# Designing a minibinder against Suppressor of fused

The target was Suppressor of fused protein (SUFU) from Cellulomonadaceae, possibly a single domain of it.

Target sequence: MTAPTPHDLARTILAQPPYGRPTYRALTAEDGPPAPGFMITAATPTTSDPQLVAAVPGIRWLVAFMNYTARDISGLTGDLTGSEVAVLPGAVFGAVGSFRPEGAPFDVLVAAEMVREPMPDPVWPADNAGMERMVLEALFAPSLPSTEDPAKYTGPFAWETPQG

Starting minibinder: GPKYYSPHEYDLGPIAVMMYIPDDEDDNEDAPAKVFVFGDEEKGLTVTKRQAKKLNRKLKKALADGDTEKAQKIVRDFVAAN

Every structure and effect on binding described here was computed from a model's assessment of the interface, and none was measured.

## The binder's N-terminal loop and first strand

The first mutant, P2->Q/Y4->F in the binder's opening loop, was predicted to bind worse than the start. Proline had rested against target G37, G94 and M114, whereas glutamine reached only M114. Phenylalanine kept the tyrosine's contacts with target M114 and R116. The lost proline packing may have mattered, but the edits were not separated.

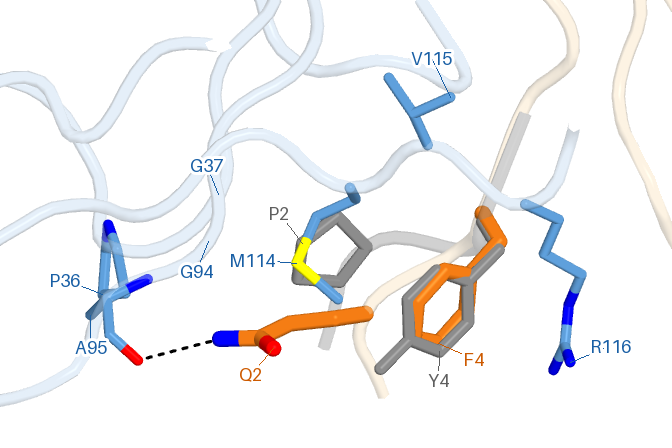
Binder edits P2->Q/Y4->F are shown near target G37, G94, M114 and R116, with old side chains gray, new ones orange and target residues blue. Here and below, any dashes link polar atoms that lie close in one sampled model; the text counts only contacts that most of the models share.

P7->F, on the first strand, also came out behind in the prediction. The proline had fitted against target T69 and V115, and with phenylalanine the binder could not be placed reliably. The larger ring may have lacked room.

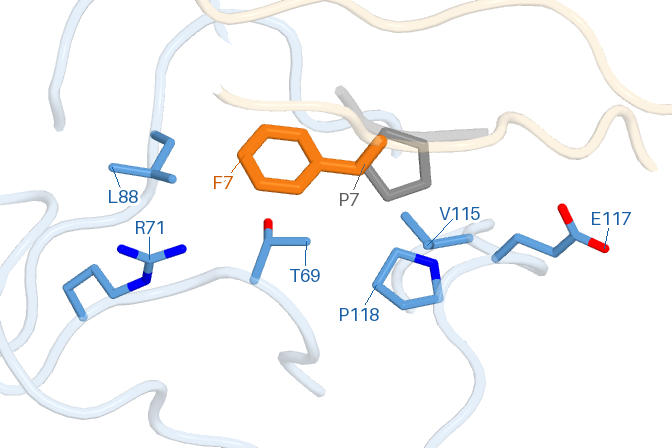
Binder edit P7->F is shown with target T69, R71, L88 and V115.

## The face of the binder's sheet

With F36->E, on the third strand, the modelled interface deteriorated sharply. The phenylalanine had covered target T41, P89 and G90, a patch offering no positive charge to a carboxylate. That mismatch probably explained why the mutant had no dependable pose.

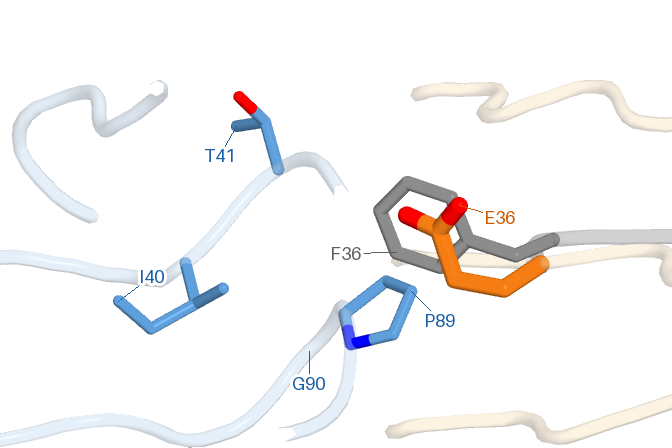
Binder edit F36->E is shown beside target T41, P89 and G90.

Back on the first strand, P7->Y was expected to hurt badly. Once more, proline's packing on target T69 and V115 gave way to an uncertain placement. Both aromatic replacements suggested a need for proline's compactness or its constrained backbone.

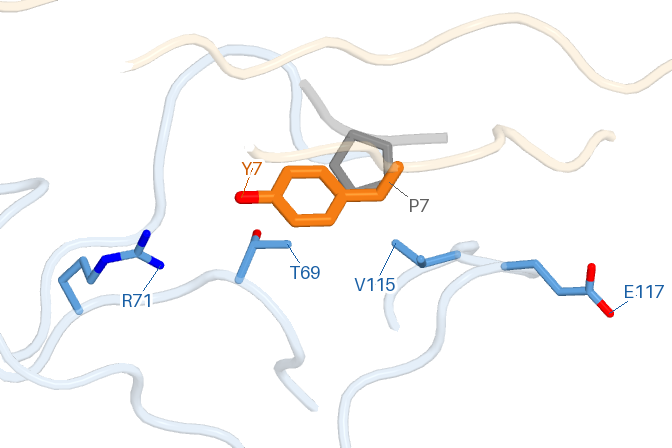
Binder edit P7->Y is shown near target T69, R71 and V115.

The predicted effect of Y10->G/M18->E, on the first and second strands, was strongly negative. Binder Y10 had only grazed target L14, while M18 had lain against target L14, L88 and P89. No trustworthy pose emerged. Burying a charge in that hydrophobic patch could have been costly, as could loosening a strand with glycine.

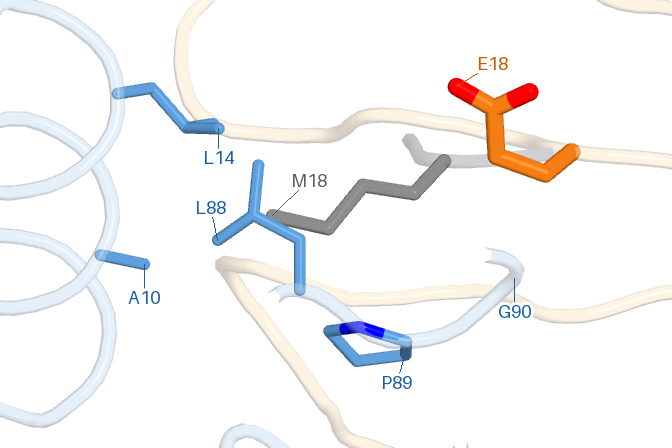
Binder edit M18->E is shown among target A10, L14, L88 and P89.

## The loops facing the target's N-terminal helix

The loop mutant G13->T was predicted to bind far worse than the starting design. Glycine's backbone had hydrogen-bonded to target R11, and threonine left the binder's position unresolved. A beta-branched residue may have been unable to adopt the required loop conformation.

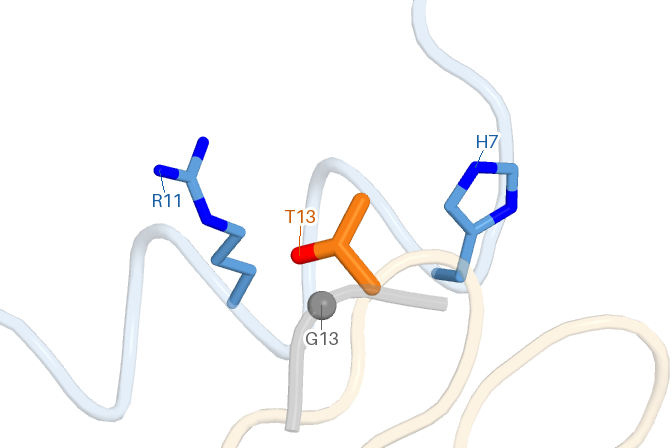
Binder edit G13->T is shown next to target H7 and R11.

With G39->D, in the loop after the third strand, the modelled interface improved, making this the best design so far. Aspartate kept the main-chain pairing with target H7 but gave up glycine's additional hydrogen bond to that residue, while the backbone of binder G13 gained one to it. No salt bridge appeared, so the benefit may have come from how the loops settled against the helix.

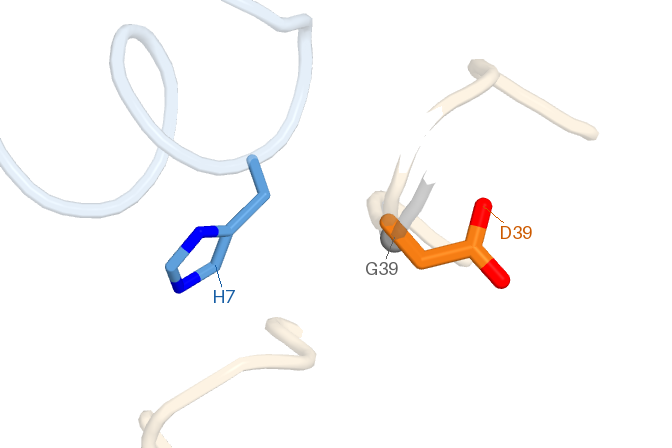
Binder edit G39->D is shown with target H7.

## The central strands and their rim

E9->Y/Y20->N, on the first and second strands, came out far ahead in the prediction and was carried forward alongside D39. Glutamate had formed a salt bridge with target R71; the new tyrosine instead lay against target L14, T69 and L88 and hydrogen-bonded to T69. At binder position 20, broad packing on target M39, G90, V92 and P162 narrowed to contact with G90 and a hydrogen bond to its backbone.

Elsewhere, binder M18 reached target A10 and binder P14 gained a backbone hydrogen bond to target H7, while the binder's N-terminal residues shed some packing. Fuller coverage of the target's leucines was a plausible reason for the gain, although neither edit was made alone.

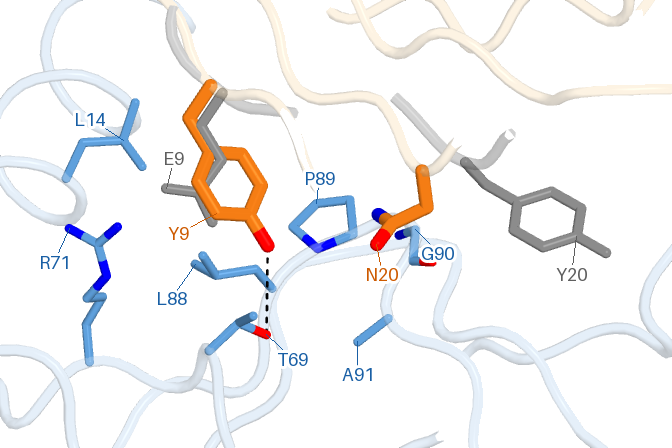
Binder edits E9->Y/Y20->N are shown with target L14, T69, R71, L88 and G90.

D11->E/F38->I, on the first and third strands, had a large negative predicted effect relative to this new best. The longer acid lost aspartate's salt bridge to target R11. Phenylalanine had spanned target P6, H7, A10 and P89, but isoleucine touched only A10. The binder also shifted, and its Y9 lost both the packing on target L14 and the hydrogen bond to T69. Preserving charge and hydrophobicity was apparently insufficient when the shapes changed.

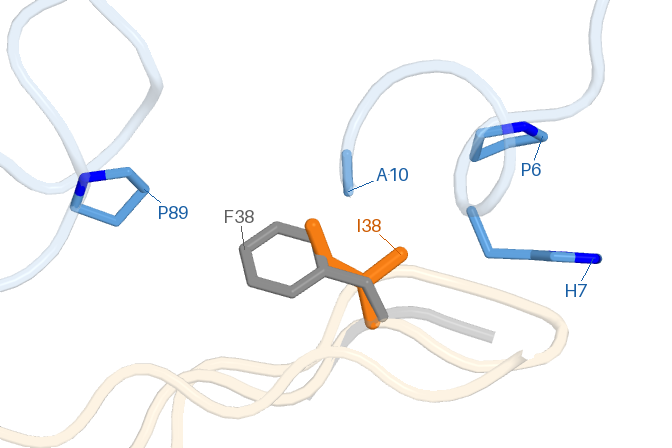
Binder edit F38->I is shown against target P6, H7, A10 and P89.

Y9->L, on the first strand, was predicted to bind worse. Leucine still met target L14 and L88 but neither touched nor hydrogen-bonded to T69, and binder P14 lost its bond to target H7. This single edit suggested that tyrosine's reach and hydroxyl added something beyond hydrophobic contact.

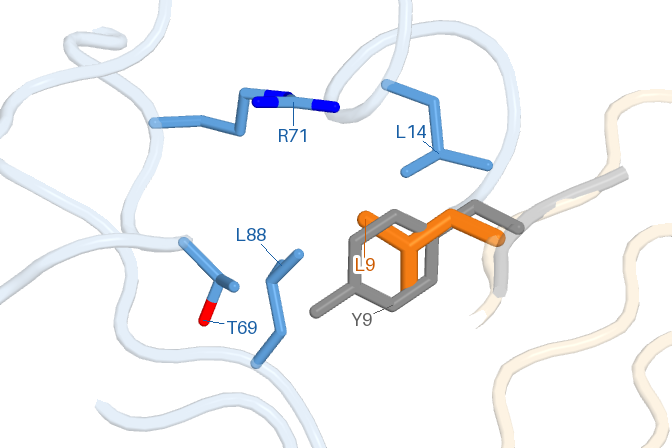
Binder edit Y9->L is shown with target L14, T69 and L88.

The modelled interface also deteriorated with P32->S/E42->F, on the third and fourth strands. Serine traded proline's packing on target Q163 and G164 for a hydrogen bond to Q163. Phenylalanine settled on target P6, which glutamate had only brushed. These new contacts may have been too peripheral to repay the loss of proline.

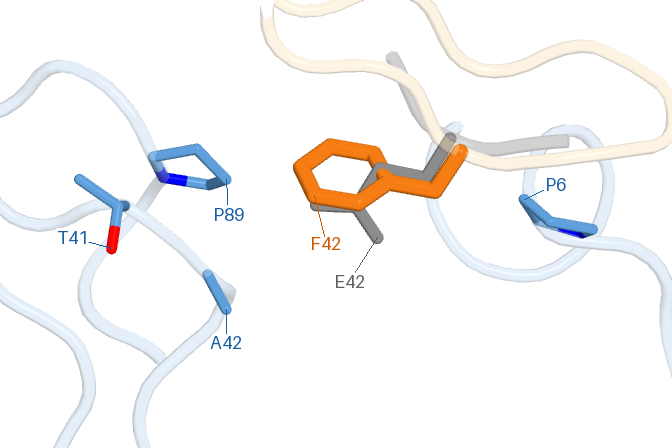
Binder edit E42->F is shown near target P6, T41, A42 and P89.

N20->Q, on the second strand, left predicted binding about the same and was not kept. Glutamine touched target G90 and A91 and hydrogen-bonded to target E113 in place of the G90 backbone, seemingly an even exchange.

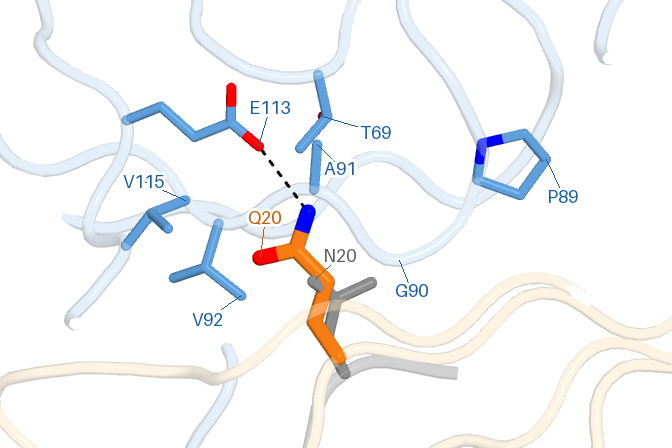
Binder edit N20->Q is shown beside target G90, A91 and E113.

## The strand edge and the helix contact

Y5->D, on the first strand, was expected to hurt. Tyrosine had leaned on target V92 while its main chain paired with target M114 and R116. Aspartate merely skimmed R116, and the binder moved, its P7 leaving target T69 and V115 as its S6 picked up M114 and V115. The ring may have helped hold this edge in register.

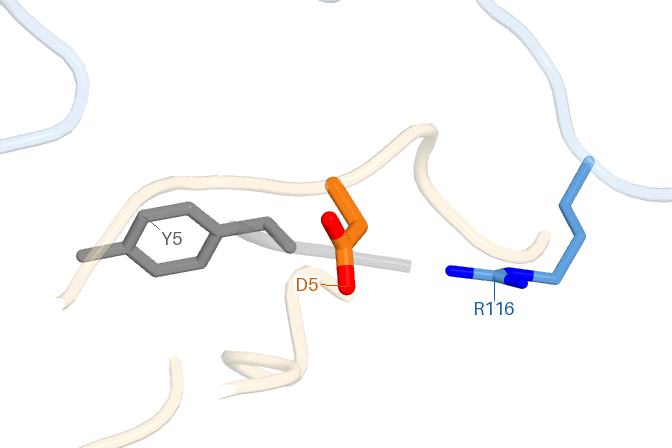
Binder edit Y5->D is shown near target R116, with the old binder laid onto the new pose.

Y4->F/E42->L, in the opening loop and fourth strand, fell far behind the best design so far in the prediction. Phenylalanine retained the packing on target R116, and leucine made firmer contact with target P6 than glutamate had. The contacts did not explain so large a loss.

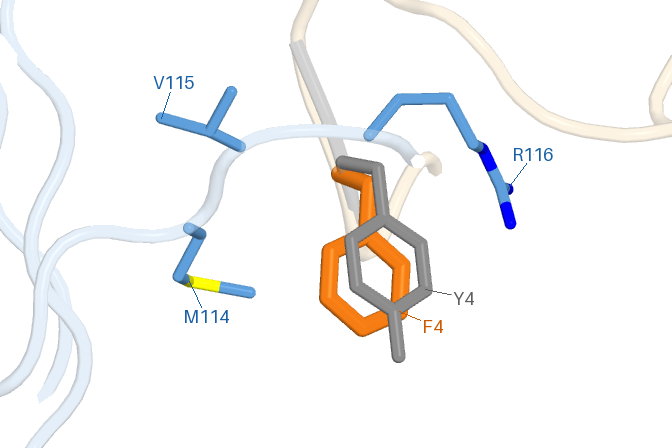
Binder edit Y4->F is shown with target M114, V115 and R116.

For Y5->L, the predicted effect was strongly negative. Leucine preserved both the contact with target V92 and the main-chain pairing, but binder P14 and D23 lost backbone hydrogen bonds to target H7 and R116, respectively. That hinted at a subtle change in seating, though it left unclear why leucine fared worse than aspartate.

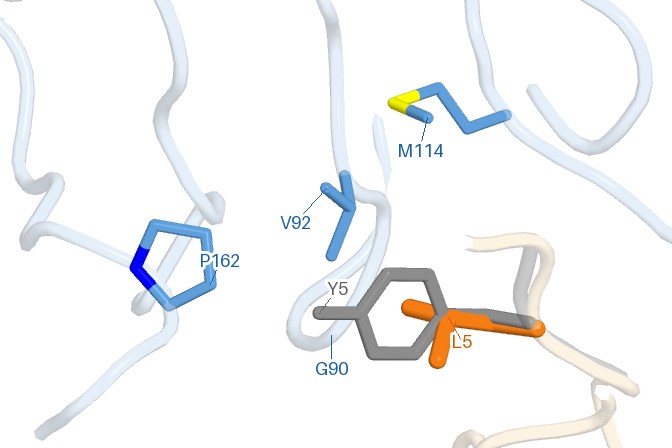
Binder edit Y5->L is shown among target G90, V92, M114 and P162.

F38->N, on the third strand, was predicted to bind much worse. Where the ring had bridged the target's helix and P89, asparagine scarcely reached H7 and A10. Binder M18 also came away from target A10 and L88, and binder Y9 lost its hydrogen bond to target T69. The phenylalanine therefore appeared to support packing across the sheet.

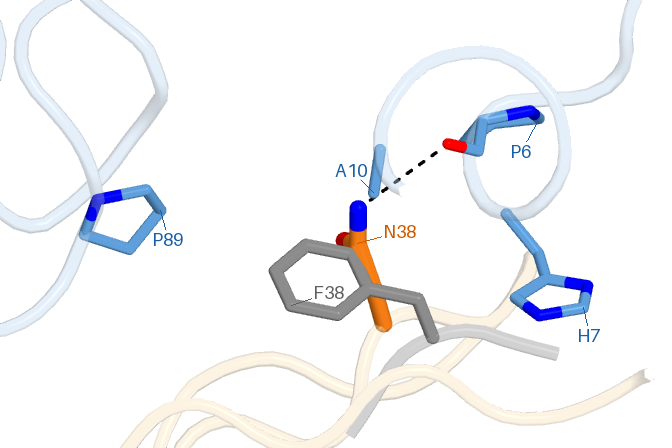
Binder edit F38->N is shown facing target P6, H7, A10 and P89.

Y5->F/A16->V, on the first and second strands, came out roughly level in the prediction and was not adopted. Phenylalanine reproduced tyrosine's contacts. Valine pressed on target A10 and R11, where alanine had hardly met the helix, while binder P14 lost its bond to target H7. Unless the edits offset each other, the ring at position 5 seemed more important than its hydroxyl.

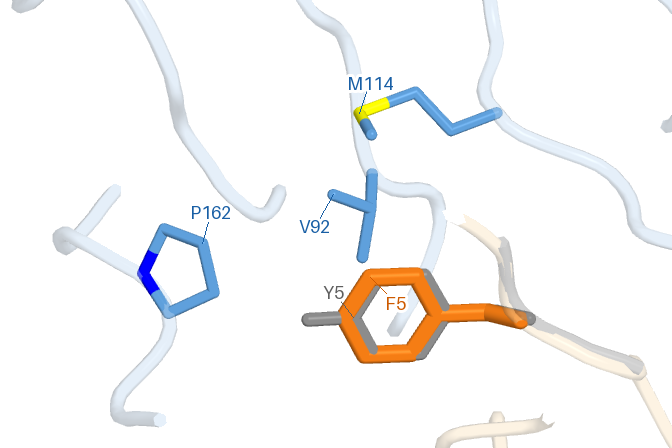
Binder edit Y5->F is shown with target V92, M114 and P162.

## The whole interface

The best design overall carried E9->Y/Y20->N/G39->D. It had a confidently modelled interface and was predicted to bind far better than the start.

Final sequence: GPKYYSPHYYDLGPIAVMMNIPDDEDDNEDAPAKVFVFDDEEKGLTVTKRQAKKLNRKLKKALADGDTEKAQKIVRDFVAAN

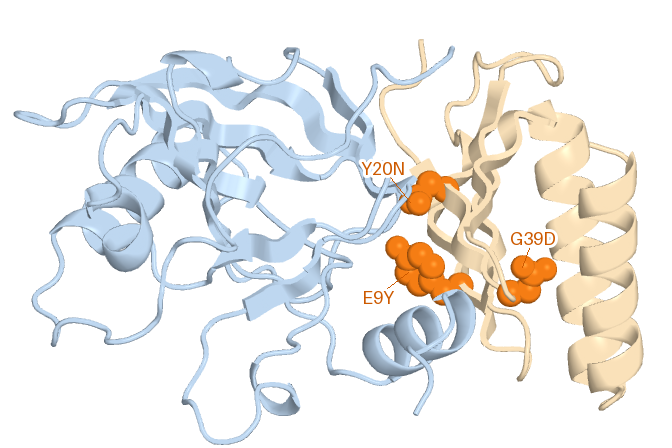
The final complex is shown with the target pale blue, the binder pale orange and the side chains that differ from the start as orange spheres.

The predictions favored a hydrophobic sheet face over target A10, L14, L88 and P89. On the binder, that meant phenylalanines at 36 and 38, methionine at 18, and a tyrosine at 9 that could also hydrogen-bond to target T69. At the edge, they favored an aromatic residue at 5, with its backbone paired to target M114 and R116, and proline at 7. Either amide side chain served at 20. Along the target's helix, the preferred binder had glycine at 13, aspartate at 39, and an aspartate at 11 paired with target R11.

The predictions disfavored acidic or small polar residues in the hydrophobic center, aromatic rings at binder position 7, threonine at 13, and leucine in place of tyrosine at 5 or 9. Phenylalanine at 4 and hydrophobic residues at 42 also accompanied losses, but only in paired edits, so the case against them was less certain.